# Mutating an antibody Fv against an RNase III domain

A glutamate projects from a helix of the target into the light chain of an antibody, where it meets an arginine, a backbone hydrogen bond and an aromatic ring. The target is the RNase III domain of ribonuclease 3 from Carboxydothermus hydrogenoformans, and the binder is an antibody Fv. Every structure and outcome here is a computed prediction, and none comes from an experiment.

Target sequence: LISLEKILGFNFNNPSILLSAITHPSYAFEHPEEGIEHNERLEFLGDAVLELFISDYLFRTFPQKSEGDLTKLRSRLVCAESLYELAFKINLDKFLRLGKGEFKAGGNQRMSNLANAVEAVIGAVYFDCG

Starting Fv: VH: QVQLQESGPGLVKPSETLSLTCTVSGFSLDDYYLHWVRQAPGKGLEWLGVIFGGIPLSYNTPFTSRLTISVDTSKNQFSLKLSSVTAADTAVYYCARSSGLVFDHWGQGTLVTVSS VL: EIVLTQSPDFQSVTPKEKVTITCRASQSVSGRLHWYQQKPDQSPKLLIKHADELESGIPSRFSGSGSGTDFTLTINSLEAEDAATYYCQQYRGFISTFGQGTKLEIK

Numbering is sequential along each chain. The glutamate is target E85, which forms a salt bridge with light R32, hydrogen-bonds to the backbone of light G93 and lies against light F94. On the other chain, heavy D30 and D31 pair with target K65 and K72, while heavy F52 and I55 cover a largely nonpolar patch made of target Y57, L73, R76 and L77. Each mutant is compared with the parent, the best design up to that point.

## 1. Light R92→F

Light R92→F, in CDR-L3, is predicted to destabilize the complex severely. The parent's arginine rests against target F88, whereas the mutant cannot be placed on the target with any certainty. Pairing aromatic rings is often favorable, but a rigid phenylalanine may be unable to follow the path of the long, flexible arginine. The parent is kept.

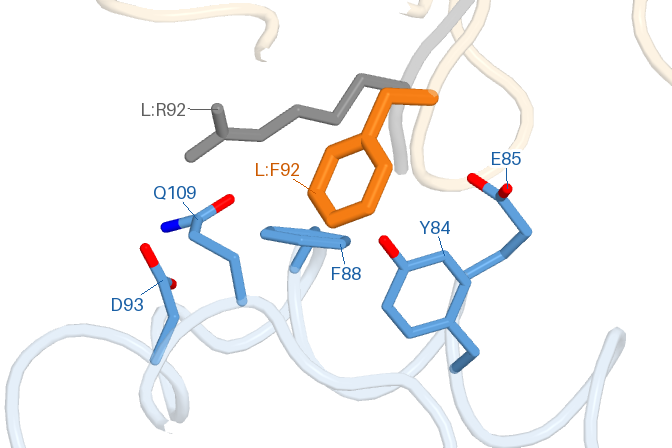
Light R92→F, overlaid on the parent's pose, with the old side chain in gray, the new one in orange and target Y84, E85, F88, D93 and Q109 in blue. The close-ups each come from a single predicted structure, whose polar contacts are dashed; the text counts only contacts that most of the models share.

## 2. Light F94→Y

With light F94→Y, also in CDR-L3, the predicted stability of the complex is essentially unchanged. Phenylalanine lies across target S82, E85 and L86. Tyrosine stays against S82 and E85, adding a hydrogen bond to the S82 backbone and a backbone hydrogen bond to E85, but loses L86. The polar gains may simply offset the lost packing, and phenylalanine stays.

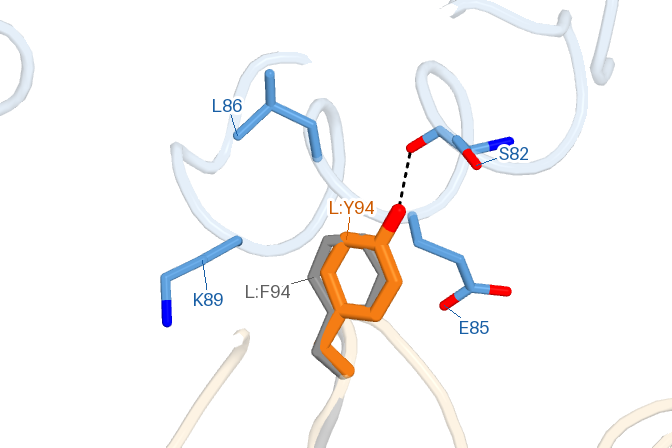
Light F94→Y beside target S82, E85, L86 and K89.

## 3. Heavy D31→Y

The CDR-H1 mutation heavy D31→Y is predicted neither to stabilize nor to destabilize the complex appreciably. The salt bridge to target K72 gives way to packing against target K72 and L73, while the backbone hydrogen bond to target R76 survives. An exposed ion pair is often worth little in water, so a ring may substitute for it at no cost. The parent retains aspartate.

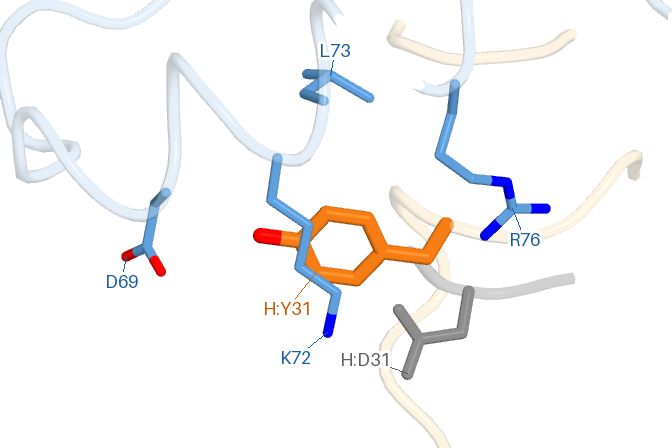
Heavy D31→Y with target D69, K72, L73 and R76.

## 4. Heavy D31→K

Reversing the charge with heavy D31→K is predicted to destabilize the complex. Where aspartate engages target K72 and R76, lysine yields no reliable binding geometry. Repulsion from those basic residues is a likely cause, which would explain why neutral tyrosine is tolerated. The mutation is dropped.

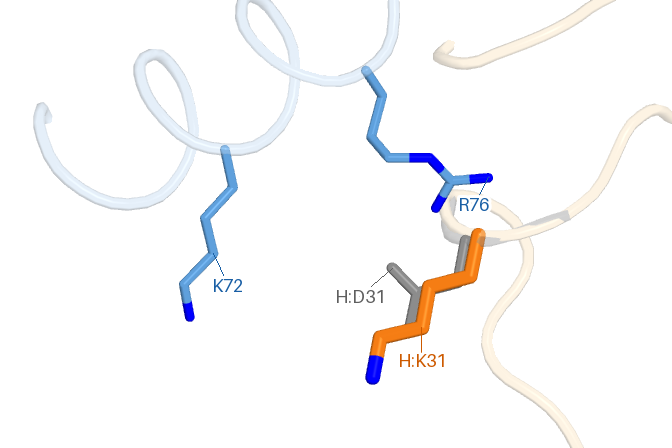
Heavy D31→K near target K72 and R76.

## 5. Light F94→K

A large destabilization is predicted for light F94→K. The ring that covers target S82, E85 and L86 is gone, and the mutant has no convincing docked arrangement. Lysine could in principle pair with the glutamate, but this stretch of helix appears to need the broad face that phenylalanine and tyrosine share. The parent stands.

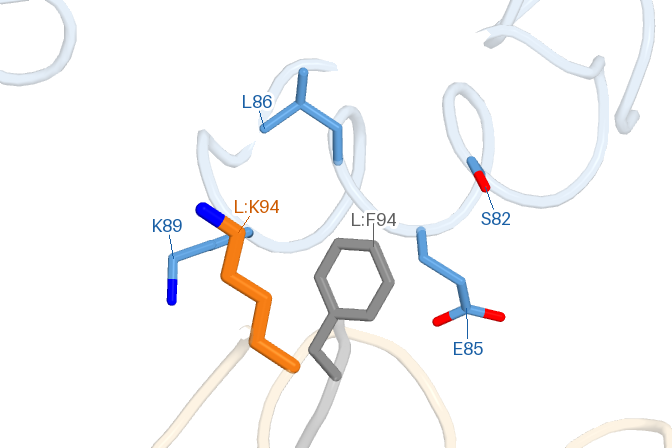
Light F94→K, overlaid on the parent's pose, with target S82, E85, L86 and K89.

## 6. Heavy F52→L

Heavy F52→L, in CDR-H2, is predicted to stabilize the complex. Phenylalanine contacts target L73, R76 and L77, and the smaller leucine keeps R76 and L77. Elsewhere, heavy Y33 gains a hydrogen bond to target S82, and light F94 gains a backbone hydrogen bond to target E85. A less bulky but still nonpolar side chain may let the neighboring loops settle more closely. This mutant becomes the parent.

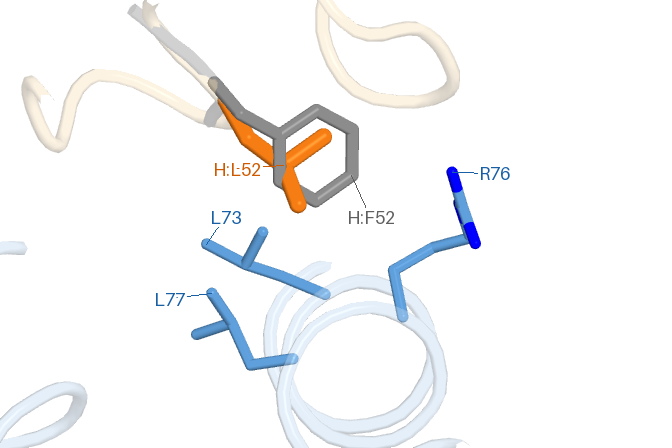
Heavy F52→L against target L73, R76 and L77.

## 7. Heavy G100→F

Adding a ring to CDR-H3 through heavy G100→F is predicted to stabilize the complex. Glycine only grazes target E81, whereas phenylalanine packs against it. A glutamate has nonpolar methylene groups below its charged tip, and covering these may supply the gain. The mutation is carried forward alongside heavy F52→L.

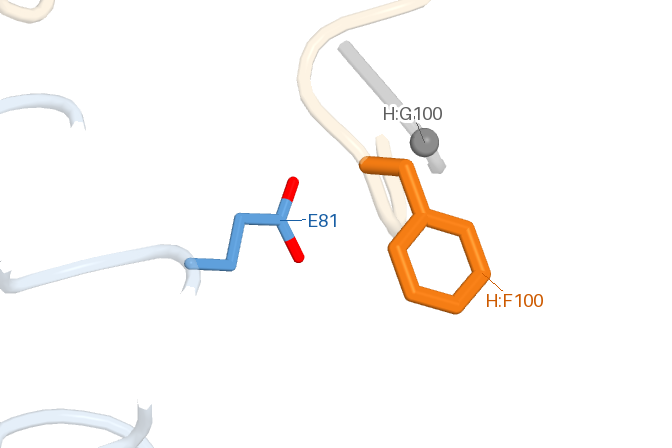
Heavy G100→F next to target E81.

## 8. Light S30→G

The complex is predicted to be destabilized by light S30→G, in CDR-L1. Serine brushes Q109 in a target loop, and glycine makes no lasting contact. So slight a contact hardly explains the result, although glycine might also make the antibody loop more flexible and costlier to order. Serine is retained.

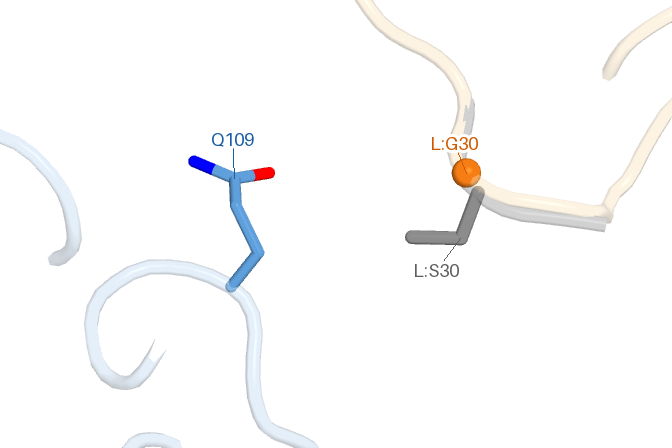
Light S30→G near target Q109.

## 9. Heavy L52→Q

Heavy L52→Q is predicted to destabilize the complex greatly. In the current parent, leucine leans on target R76; with glutamine, the placement of the Fv becomes uncertain. The side chains are similar in size, so polarity is the probable cause: an amide beside target L73 and L77 may shed water without finding a partner. Leucine remains.

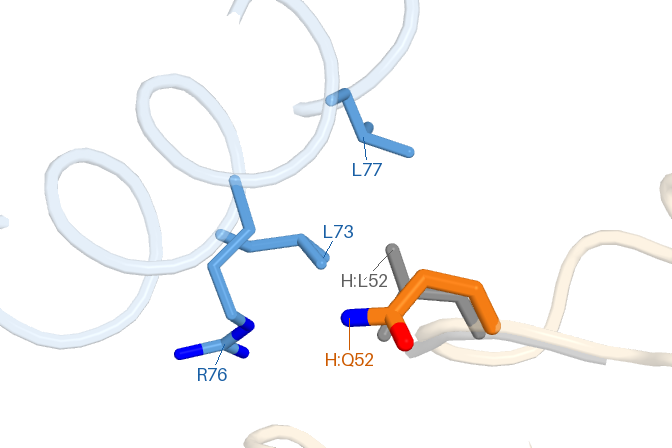
Heavy L52→Q with target L73, R76 and L77.

## 10. Heavy F100→Y

The hydroxyl added by heavy F100→Y is predicted to destabilize the complex. Phenylalanine sits against target E81, but tyrosine makes only glancing contact. The hydroxyl may need room or solvation that draws the ring away, and the parent keeps phenylalanine.

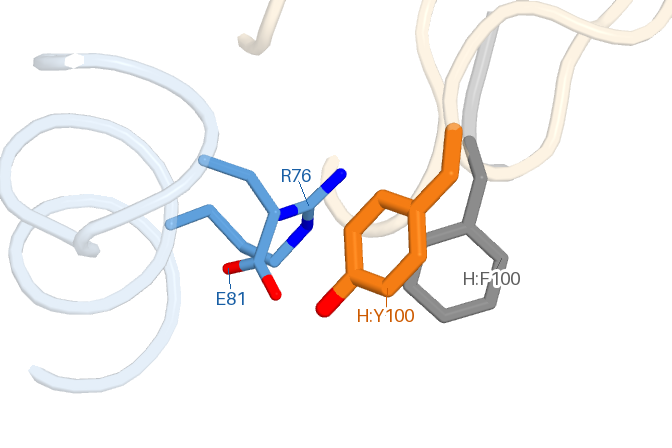
Heavy F100→Y beside target R76 and E81.

## 11. Heavy Y33→M

In CDR-H1, heavy Y33→M is predicted to destabilize the complex strongly. Tyrosine makes the hydrogen bond to target S82 that appears in mutant 6, while methionine has no persistent contact with the target. The mutation removes both hydroxyl and ring, so the penalty may reflect lost shape as well as the lost bond. Tyrosine stays.

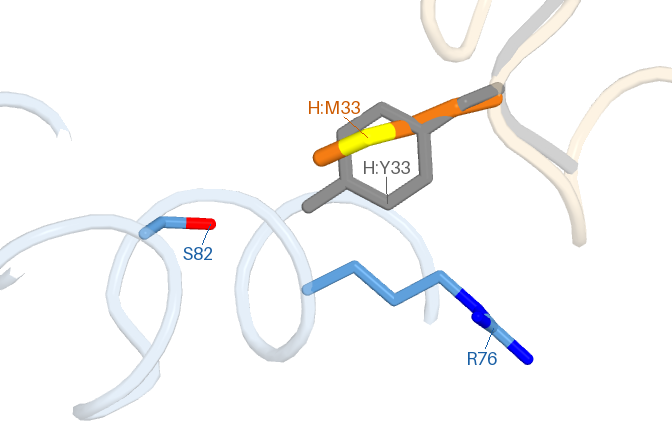
Heavy Y33→M with target R76 and S82.

## 12. Heavy S99→E

Stabilization of the complex is predicted for heavy S99→E, in CDR-H3. Serine scarcely reaches target R76, and glutamate holds no consistent contact, so direct contacts do not explain the gain. Longer-range attraction to the basic surface around target K72 and R76 is one possibility. The mutant becomes the parent, retaining heavy L52 and F100.

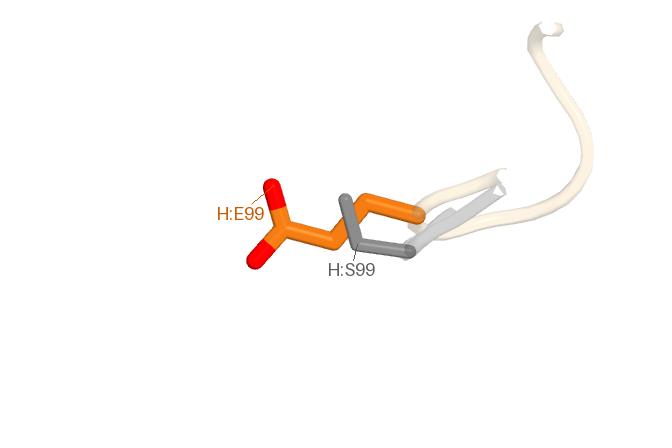
Heavy S99→E, with no target residue near enough to be drawn.

## 13. Light F94→H

Light F94→H is predicted to destabilize the complex sharply. Histidine preserves the packing and backbone hydrogen bond with target E85 but leaves target S82. Heavy F100 also comes off target E81, and target K89 exchanges its hydrogen bond with heavy S58 for one with the backbone of heavy L57. Taken with the tyrosine and lysine mutants, this suggests that a large, mostly nonpolar ring here helps seat both chains. The parent is unchanged.

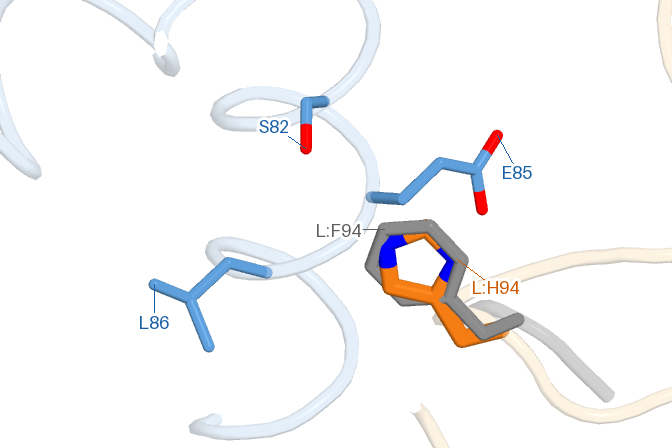
Light F94→H beside target S82, E85 and L86.

## 14. Light Y91→R

Placing a positive charge in CDR-L3 with light Y91→R is predicted to destabilize the complex. Tyrosine lies against target E85. Arginine maintains that packing and forms salt bridges with target E81 and E85, but heavy S58 loses its hydrogen bond to target K89. The ion pairs may not repay this loss and the cost of desolvating the charges. The mutation is not adopted.

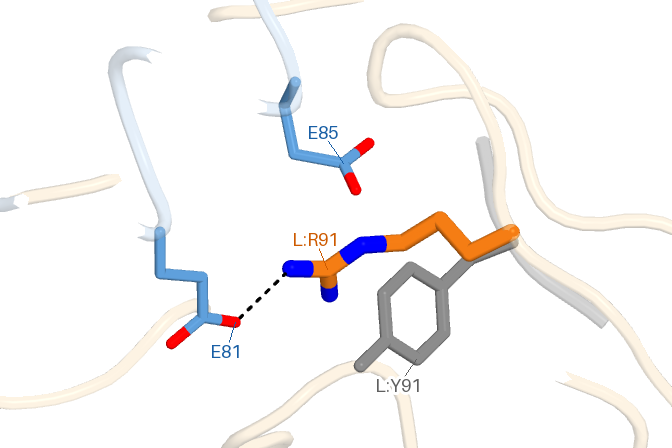
Light Y91→R with target E81 and E85.

## 15. Heavy L101→N

For heavy L101→N, in CDR-H3, the prediction is a destabilized complex. Leucine presses against target E85, whereas asparagine makes no sustained contact, and the bond between heavy S58 and target K89 again disappears. Asparagine branches much as leucine does, which suggests that nonpolar surface matters here. Leucine is kept.

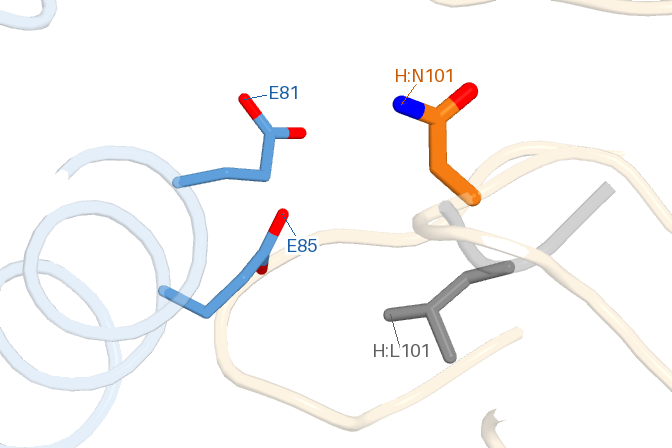
Heavy L101→N near target E81 and E85.

## 16. Heavy L101→T

Heavy L101→T is predicted to destabilize the complex. Threonine only skims target E85, and heavy S58 releases target K89. Other contacts shift: heavy L52 gains packing with target L77, light S30 takes over the hydrogen bond to target Q109 from light R92, and that arginine pairs with target D93. These gains apparently cannot make up for a side chain shorter and more polar than leucine, so the parent stands.

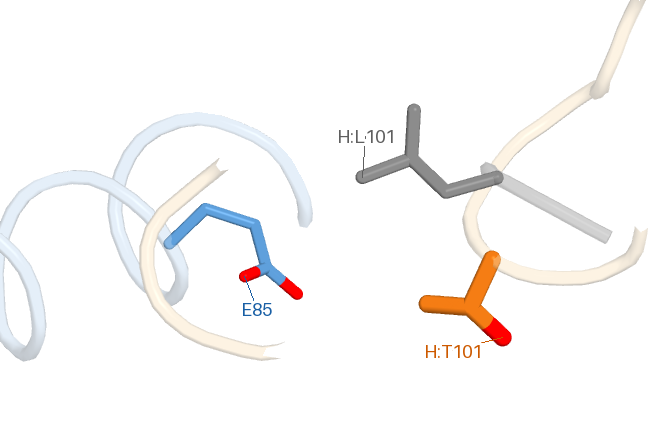
Heavy L101→T next to target E85.

## 17. Heavy D30→W

Heavy D30→W, in CDR-H1, leaves the predicted stability about where it is. Aspartate forms a salt bridge with K65 in a target loop. Tryptophan instead spreads over target F62, K65, D69 and L73 and hydrogen-bonds to the D69 backbone. The wider footprint seems only to balance the lost ion pair, and aspartate is retained.

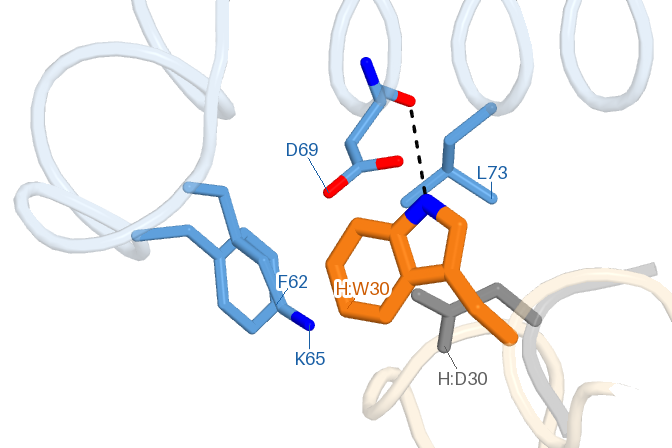
Heavy D30→W with target F62, K65, D69 and L73.

## The final design

The best design is mutant 12, which carries heavy F52→L/S99→E/G100→F and the original light chain. Together these mutations are predicted to stabilize the complex greatly relative to the start, and the interface is modelled with confidence.

Final Fv: VH: QVQLQESGPGLVKPSETLSLTCTVSGFSLDDYYLHWVRQAPGKGLEWLGVILGGIPLSYNTPFTSRLTISVDTSKNQFSLKLSSVTAADTAVYYCARSEFLVFDHWGQGTLVTVSS VL: EIVLTQSPDFQSVTPKEKVTITCRASQSVSGRLHWYQQKPDQSPKLLIKHADELESGIPSRFSGSGSGTDFTLTINSLEAEDAATYYCQQYRGFISTFGQGTKLEIK

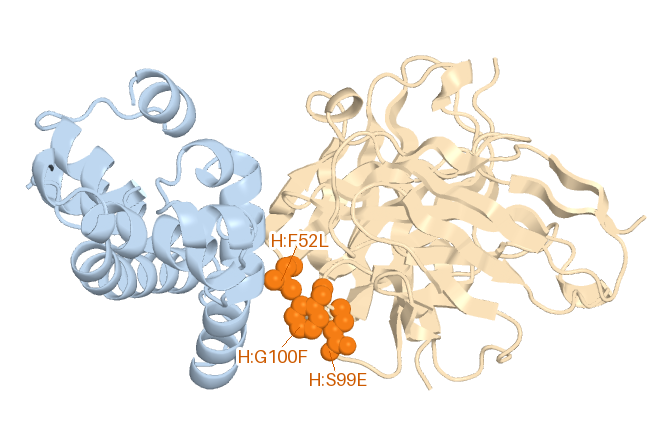
The whole final complex, with the target in pale blue, the binder in pale orange and the side chains of heavy F52→L/S99→E/G100→F as orange spheres.

## What this target wants from a binder

The predictions favor surrounding the target's helical glutamates with large, mostly nonpolar side chains. Heavy F100 covers target E81, while heavy L101, light Y91 and light F94 enclose target E85, whose polar partners are light R32 and the CDR-L3 backbone. Light position 94 accepts phenylalanine or tyrosine, but heavy position 100 prefers phenylalanine. Nearby, arginine suits light position 92, against target F88 and Q109, and heavy S58 hydrogen-bonds to target K89.

At the patch around target L73, R76 and L77, the predictions favor a compact hydrophobic leucine at heavy position 52, with heavy I55 packing alongside. Tyrosine is favored at heavy position 33, although its bond to target S82 is not among the final model's contacts. Glutamate is favored at heavy position 99 without a direct partner. Heavy positions 30 and 31 do about equally well with aspartate or with the aromatic residue tried at each.

The changes to avoid, by these predictions, are a positive charge at heavy 31 or light 91, lysine or histidine at light 94, polar side chains at heavy 52 or 101, methionine at heavy 33, phenylalanine at light 92 and glycine at light 30. An added salt bridge or a wider footprint is not enough to raise predicted stability, so each new contact must be weighed against what it displaces across both chains.